# Mutating a nanobody against a bacterial DUF4326 protein

The target is a bacterial DUF4326 domain-containing protein, possibly one domain of a longer chain. The site consists mostly of loops, with a helical stretch alongside.

Target sequence: MPERIQLRRTKGWRKPEGAIVVTRGTKWGNPFVITHVVPTEWWVMDVKYADATSAHEASVDRYREYLPTVPDLDVTELAGHDLACWCPLDQPCHADVLLELANGGAS

Starting nanobody (VHH): EVQLVESGGGLVQPGGSLTLSCAASGFTFRDFSMAWYRQAPGKKRELVAYILIDGTTLYMKSVKGRFTISRDNAKNSVYLQMNSLRAEDTAVYYCAAIDDDDDYAYWGQGTLVTVSS

This is the structural model for those sequences.
């Protein structure tokens, strides 16, 4: 089963061969950015959220709605590949949406 | 201090053209992806066009073929050429600088585009 991989900067860590990077440096990046102006304020675009978790959940929900509106993003390109992003594995990430949609399953 | 300053908005007839500009300062421009977003009255802010560090561009379906995003790293500027404008393109347009690594973005103040017959 393809899975989400957390990119690391630690010495000796290398991305597994065949994994596709889906960070914001690629066309797969999540454009519904979370802005953290001060430690207690979490924004997704122009909307404020109570905490980091609710902001991350909202951003991922927006990403799910966004994908079908962009003709050049064909998720079938990702089928069968692990997806690499910076997000901690215990947090919501747009890569979870990409895995779900690319590998033929509603969760 | 980071600043993004949009310009070029105004009133235009359907079928017309406008060029939006965004001048950036206070950060290393070439290290950021740049985007234009828009927000029509009563609507959520939505992505319009996105230009990655490597020059790759993405457009929402409703503007693809009519709008062109470009960047000039020497001038710390990003542009949106808008052609064949329609009433539904009426919105406040925002420039944004988007960090590749994490949950960080800078926003401009917005420039109003009104398309009215």
């Amino acid at each position: 089963m393809p899975e989400r991989i957390q990119l690391r900067r630690t010495k000796g860590w290398r991305k597994p061969e065949g994994a596709i990077v889906v960070t914001r440096g690629t066309k797969w990046g999540n454009p519904f950015v979370i802005t953290h102006v001060v430690p207690t304020e979490w924004w997704v675009m122009d909307v404020k959220y109570a905490d980091a978790t609710s902001a991350h959940e909202a951003s991922v929900d927006r990403y799910r709605e966004y994908l079908p509106t962009v003709p050049d993003l064909d998720v079938t390109e990702l089928a069968g590949h692990d997806l690499a992003c910076w997000c901690p594995l215990d947090q919501p990430c747009h890569a979870d949406v990409l895995l779900e949609l690319a590998n033929g399953g509603a969760s | 201090e980071v600043q993004l300053v949009e310009s070029g908005g105004g009133l235009v007839q359907p079928g017309g053209s406008l060029t939006l500009s965004c001048a950036a300062s206070g950060f290393t421009f070439r290290d950021f992806s740049m985007a234009w977003y828009r927000q029509a009255p009563g609507k959520k802010r939505e992505l319009v066009a996105y230009i990655l560090i490597d020059g790759t561009t993405l457009y929402m379906k409703s503007v693809k073929g009519r709008f062109t995003i470009s960047r000039d790293n020497a001038k710390n500027s990003v542009y949106l050429q808008m052609n064949s404008l329609r009433a539904e393109d009426t919105a406040v347009y925002y420039c944004a600088a988007i960090d590749d690594d994490d949950d960080y973005a800078y926003w401009g103040q917005g420039t109003l585009v009104t398309v009215s017959s």

All structures and binding effects here are computed, not measured. Numbering is sequential along each chain and follows no antibody scheme.

Initially, the binder's CDR3 lies against target R9, R24, G25, V33 and I34, while CDR2 reaches target R24, T26, K27, V70 and L73. The framework adds contacts with target P31, M45, D46 and residues from R62 to D72. Each variant is compared with the template, meaning the best design so far.

## 1. D100->K and D102->N

This variant is predicted to bind about as well as the template, which stays. In CDR3, K100 hydrogen bonds to the target G25 backbone through its own backbone, where D100 used its side chain. N102 hydrogen bonds to target R9, and binder D101 loses its salt bridge there while binder D103 gains one with target R24. These exchanges may cancel out.

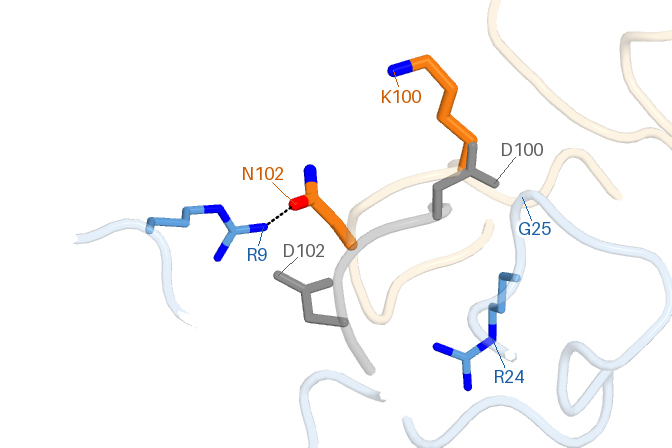
D100->K and D102->N, with old side chains in gray, new ones in orange and target R9, R24 and G25 in blue. These views use one predicted model apiece and draw its polar contacts as dashes; the description keeps to bonds found in a majority of the models.

## 2. S33->Y and L58->D

The model reports severely impaired binding for this pair. In the template, S33 in CDR1 only grazes target R24, while L58 in CDR2 nestles against target K27, V70 and L73. The variant cannot be placed reliably, so its contacts are unknown. A carboxylate in that greasy patch is a plausible cause, though the bulky tyrosine could contribute.

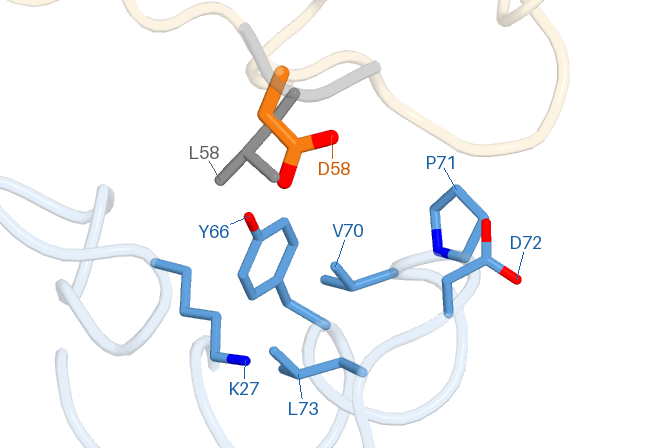
L58->D beside target K27, V70 and L73.

## 3. D101->Y and D102->K

The computed verdict on these CDR3 mutations is stabilizing, and they enter the template. Y101 trades a salt bridge with target R9 for packing against target W86, a natural partner for an aromatic ring. Target R24 gains a hydrogen bond from the K102 backbone and a salt bridge with binder D103. Binder Y50 exchanges its bond to the target R24 backbone for contact with target P31. Either mutation could be responsible.

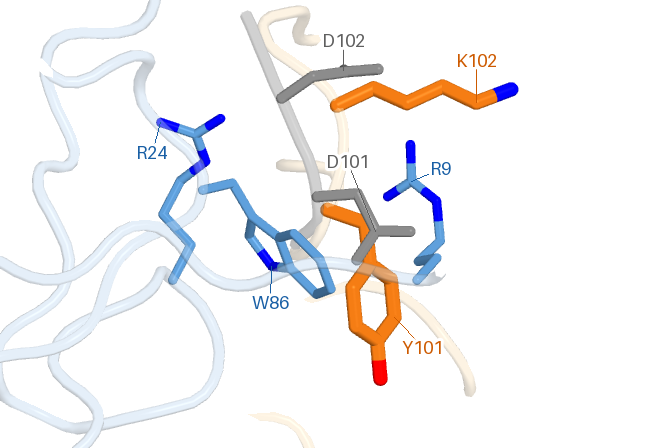
D101->Y and D102->K with target R9, R24 and W86.

## 4. Y59->N and D100->R

Relative to the template, these mutations weaken the predicted association. Position 59 in CDR2 merely brushes target T69, V70 and P71 with either side chain. R100 still touches target G25 but loses the aspartate's hydrogen bond there and its packing against target R24. A positive charge near that arginine may also be unwelcome.

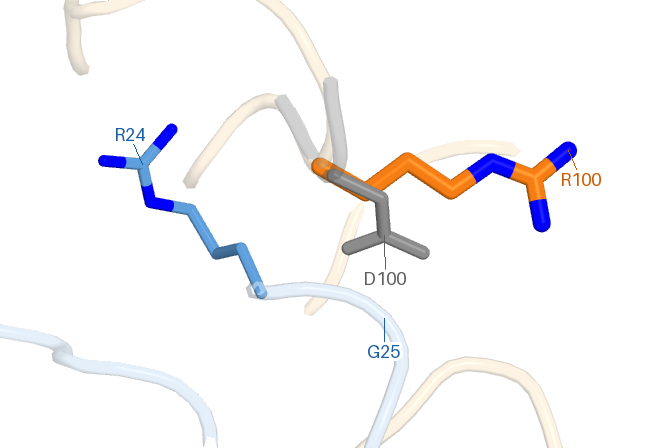
D100->R next to target R24 and G25.

## 5. Y50->S and L58->Y

These CDR2 mutations leave the nanobody a far weaker binder in the model, with no dependable docking arrangement. Serine lacks the ring that Y50 rests on target P31, and tyrosine may be too large for the leucine's place among target K27, V70 and L73.

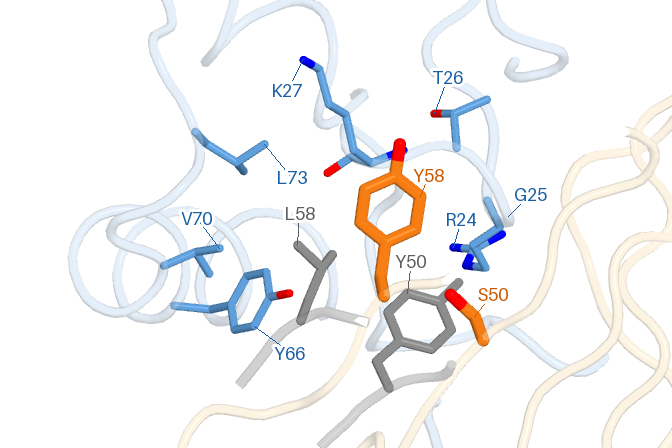
L58->Y and Y50->S near target R24, K27, V70 and L73.

## 6. K102->Y and D103->T

This variant is expected to bind more weakly than the template. Y102 keeps the main-chain hydrogen bond to target R24, but neutral T103 cannot replace the aspartate's salt bridge and hardly engages the target. Binder Y50 also leaves target P31. The missing charge pair is a likely contributor.

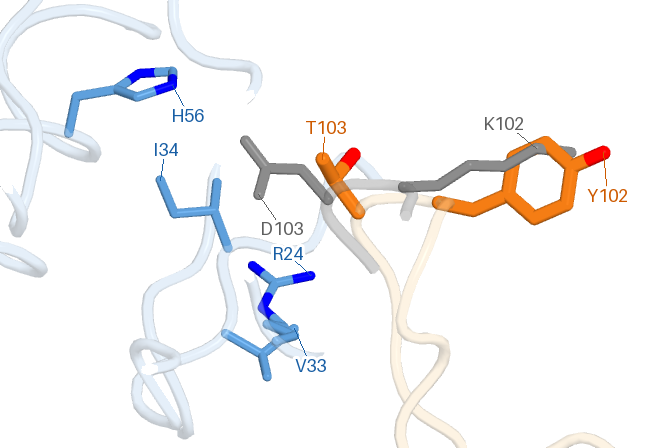
D103->T and K102->Y with target R24, V33 and I34.

## 7. L58->Y and K102->D

The prediction here is sharply impaired binding. The complex is too uncertain to show what becomes of L58's hydrophobic contacts or K102's backbone bond to target R24. Tyrosine at 58 has now fared badly with different partner mutations, which points toward a poor fit there.

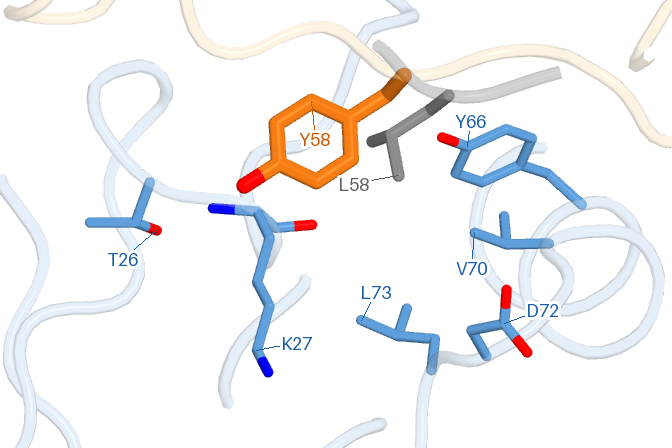
L58->Y among target K27, Y66, V70 and L73.

## 8. L52->R and Y101->D

This change is computed to be strongly destabilizing, and no trustworthy binding mode emerges. L52 in CDR2 lies against target T26 and K27, where arginine would bring extra length and a like charge. D101 also removes the ring that meets target W86. Both could hurt.

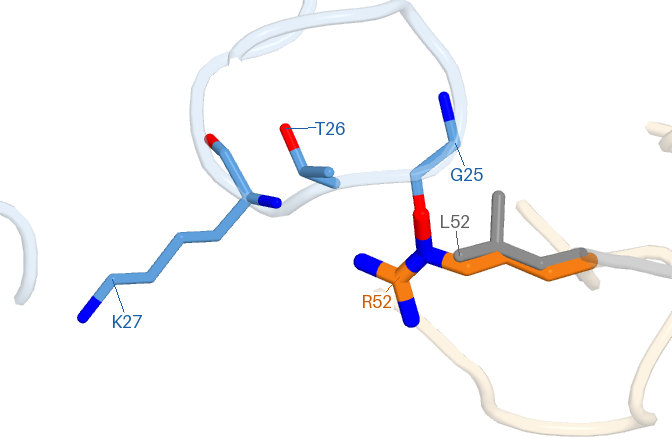
L52->R near target G25, T26 and K27, with the old binder laid onto the new pose.

## 9. I98->D and D99->W

Compared with the template, this CDR3 pair greatly weakens the modelled association. D98 keeps the isoleucine's contact with target R24 and adds a salt bridge, but binder D103 loses its own bridge to that arginine. W99 drops the backbone bond to target R24, and binder Y50 leaves target P31, although binder Y104 gains contact with target T35. The new salt bridge apparently just replaces an existing one while other contacts suffer.

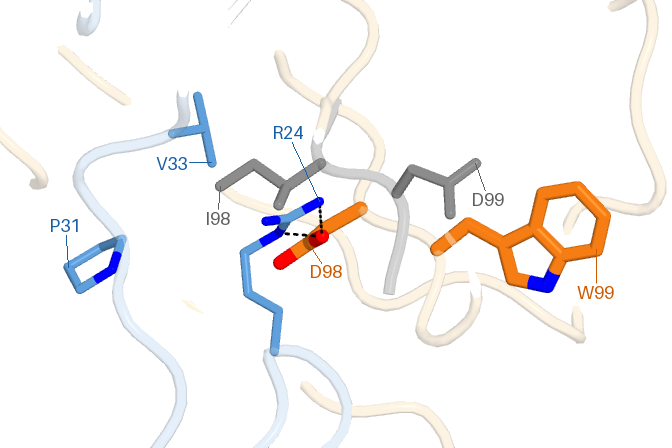
I98->D and D99->W with target R24, P31 and V33.

## 10. K102->L and Y104->W

These mutations leave a much weaker predicted binder. L102 loses the backbone bond to target R24, and binder D100 loses its bond to target G25. W104, like the tyrosine before it, only skims target I34. Since bonds involving the main chain disappear, a shift in CDR3's shape is a reasonable guess.

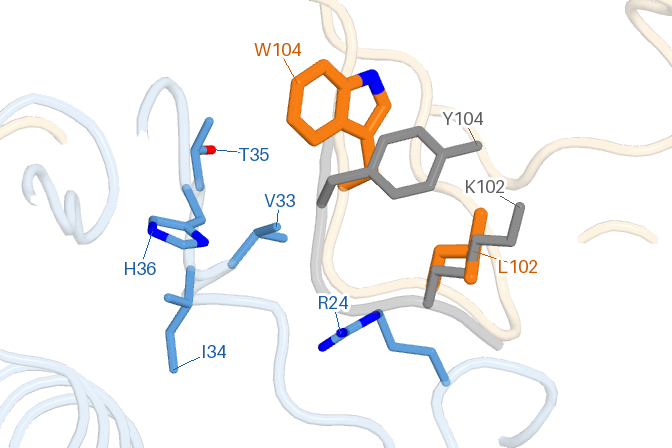
Y104->W and K102->L near target R24, V33 and I34.

## 11. L58->F and D99->N

This variant is predicted to bind far more weakly, and its position on the target is unresolved. Phenylalanine keeps position 58 hydrophobic, so the patch at target V70 and L73 may need leucine's shape too. However, D99, whose backbone bonds to target R24 in the template, loses its charge at the same time.

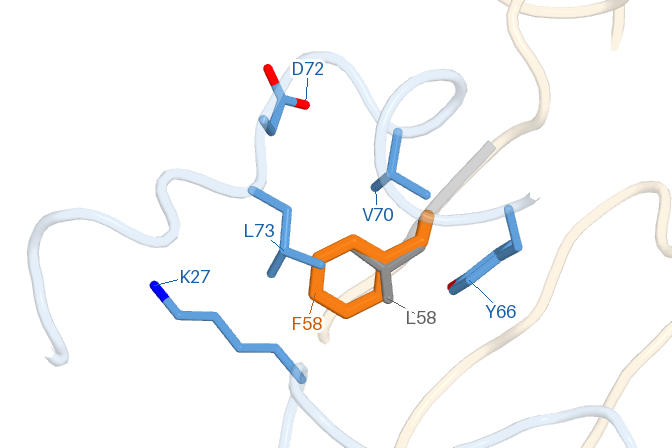
L58->F beside target K27, V70 and L73.

## 12. L58->N and D103->E

The model returns heavily impaired binding, without a credible pose. Glutamate retains the charge that D103 pairs with target R24, though on a longer arm. Asparagine puts a polar amide in L58's hydrophobic seat, making it the likelier culprit.

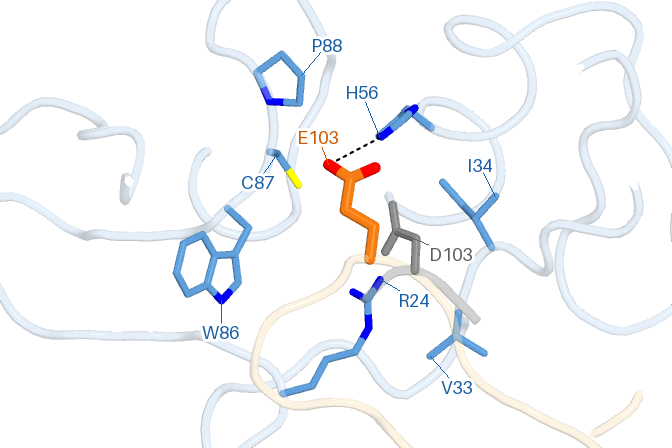
D103->E with target R24, V33, I34 and W86.

## 13. L58->Q and Y101->I

The predicted effect is a large destabilization. Q58 still touches target K27 but loses V70 and L73, supporting the idea that those hydrophobic contacts matter. I101 keeps the contact with target W86. Elsewhere, binder K102 loses its bond to target R24, and binder Y50 moves from target P31 to the R24 backbone.

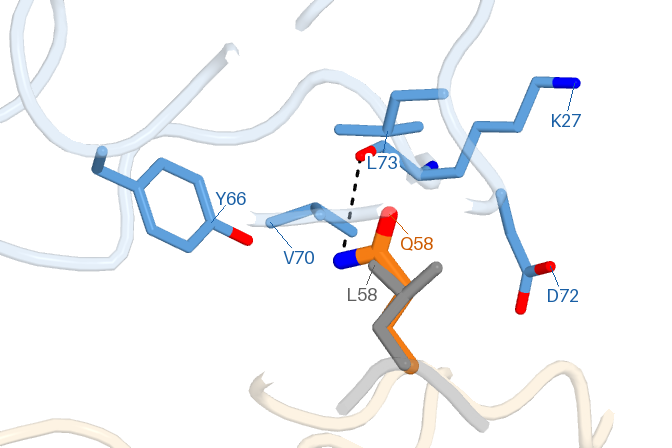
L58->Q near target K27, V70 and L73.

## 14. D100->L and A105->T

Against the template, these CDR3 mutations weaken the computed association. L100 still lies along target R24 and G25 but cannot make the aspartate's hydrogen bond. T105 keeps the alanine's contact with target V33 and adds a bond to target R24.

The neighbors rearrange too. Binder Y101 and D103 gain backbone bonds to target R9 and R24 respectively, while binder K102 loses its own. Packing against target P31 and W86 also goes, and the added polar contacts apparently do not compensate.

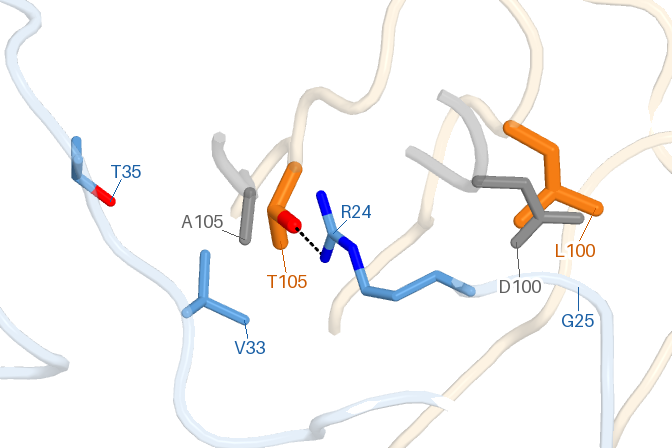
D100->L and A105->T with target R24, G25, V33 and T35.

## 15. I98->Q and D103->W

This pair leaves the nanobody a weaker binder by prediction. Q98 touches target V33 as well as R24, and W103 spreads across target I34, H36, W42 and H56. Binder Y50 and D100 gain hydrogen bonds but lose packing against target P31 and R24 respectively. Position 103's salt bridge to target R24 is gone, as in variant 6, and may be worth more than the extra surface.

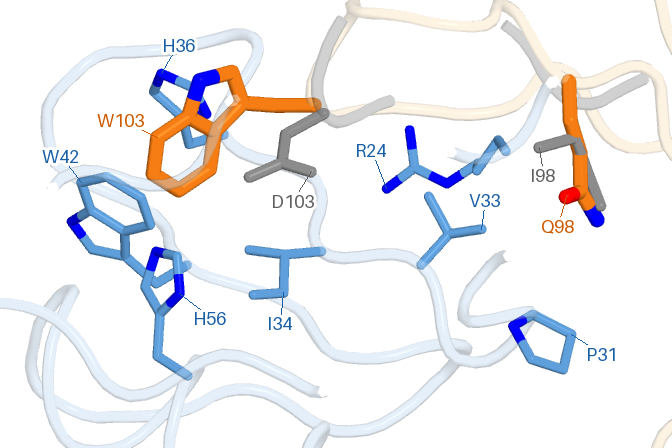
D103->W and I98->Q among target R24, V33, I34, H36, W42 and H56.

## 16. D100->L and A105->I

This variant is a stronger predicted binder and becomes the template. L100 again keeps contact with target R24 and G25 without the hydrogen bond. Where A105 touched target V33, I105 bonds through its backbone to target T35, which binder Y104 now leans on. Framework K44 gains a salt bridge with target E65, while binder R45 and Y101 lose packing against target M45 and W86 respectively.

Variant 14 differs only at position 105, so the model prefers isoleucine to threonine here. Both are beta-branched, suggesting that the larger, nonpolar side chain seats the loop better. The contribution of L100 alone is unknown.

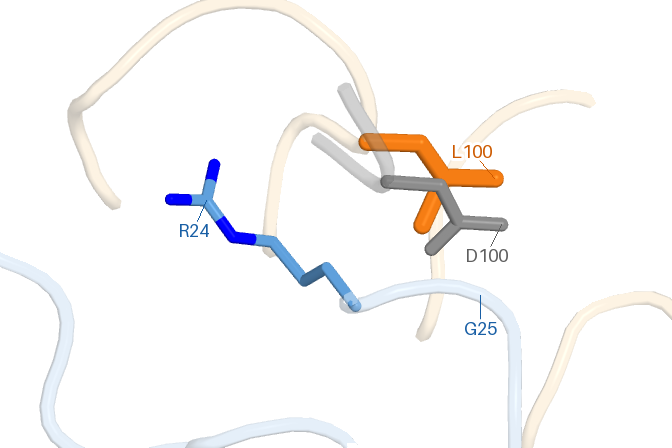
D100->L against target R24 and G25.

## 17. F32->Y and S33->N

The model shows improved binding, and both CDR1 mutations are carried forward. Position 32 makes no lasting target contact before or after. N33 hydrogen bonds to the target R24 backbone, which the shorter serine did not. In CDR3, I98 shifts from target R24 to V33, Y101 regains target W86, and D103 pairs backbones with target H36. N33 is the more obvious contributor, but Y32 could act indirectly.

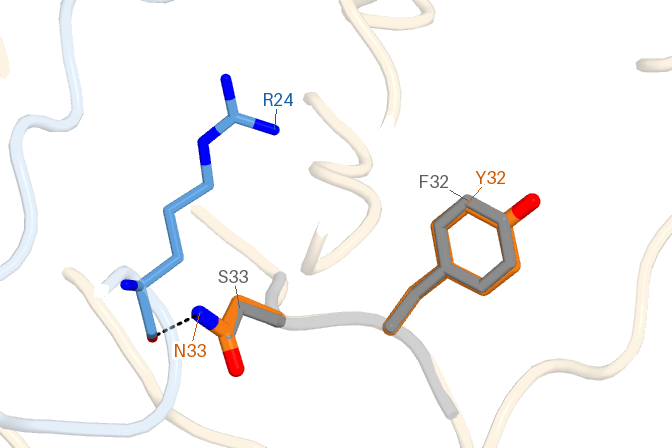
S33->N and F32->Y with target R24.

## 18. D99->W and I105->S

The computed verdict for this pair is destabilizing. W99 retains the backbone bond to target R24. S105 hydrogen bonds to target T35 but loses the isoleucine's packing against target V33, which binder I98 also leaves. Contacts with target W86 and H36 disappear as others form at target P31, F32 and I34. This fits a preference for nonpolar bulk at 105, though W99 may share the blame.

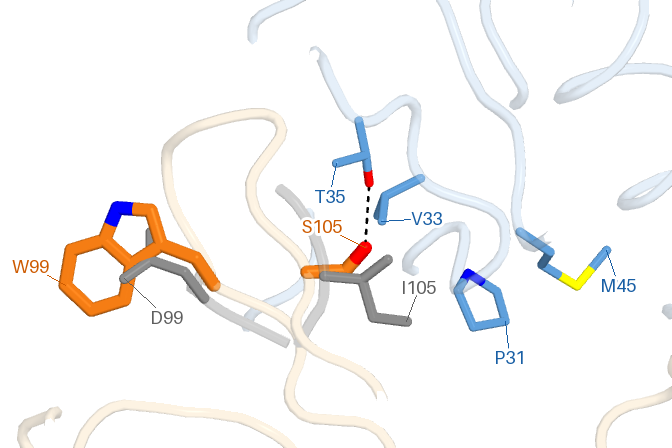
I105->S and D99->W near target P31, V33, T35 and M45.

## 19. N33->S and T57->V

Relative to the template, these mutations weaken the predicted association. S33 gives up the bond to the target R24 backbone, binder I98 slips back from target V33 to R24, and binder L100 loses target R24 and G25. In CDR2, position 57 goes from a glancing contact with target D72 to none that persists. Because Y32 remains, this supports a role for N33, although V57 prevents a clean test.

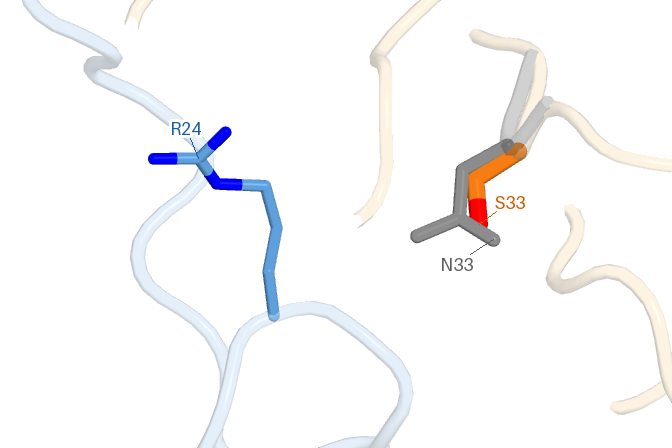
N33->S beside target R24.

## What this target wants from a binder

The best design is variant 17, predicted to bind far better than the start, with a confidently modelled interface. It carries F32->Y, S33->N, D100->L, D101->Y, D102->K and A105->I.

Final sequence: EVQLVESGGGLVQPGGSLTLSCAASGFTFRDYNMAWYRQAPGKKRELVAYILIDGTTLYMKSVKGRFTISRDNAKNSVYLQMNSLRAEDTAVYYCAAIDLYKDYIYWGQGTLVTVSS

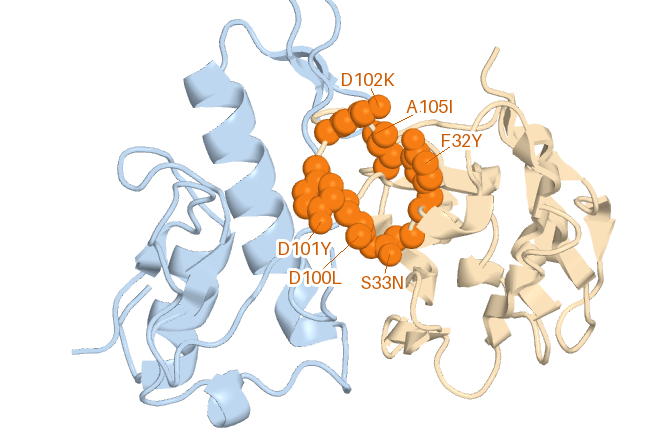
The whole final complex, with the target in pale blue, the binder in pale orange and side chains that differ from the start as orange spheres.

The predictions favor leucine at binder position 58, against target K27, V70 and L73. Every charged, polar or aromatic replacement tried comes with a large predicted loss, though always alongside a second mutation. Binder Y50 and L52 also look worth keeping against target P31 and T26.

Around target R24, the predictions favor asparagine at 33 and a CDR3 that offers backbone hydrogen bonds from 99 and 102. Aspartate at 103 fares better than the alternatives tried, although its salt bridge is absent from the final interface. Nonpolar packing completes the loop, with I98 and I105 on target V33, L100 on target R24 and G25, and Y101 on target W86. Framework Y37, Q39, K44, R45, L47, K61, K64 and W107 also contact the target, but their preferences are untested.

The models argue against polar side chains at 98 and 105, tryptophan at 99, and arginine at 52 or 100, near the target's own positive charges. They also disfavor gaining new contacts at the cost of the existing network around target R24.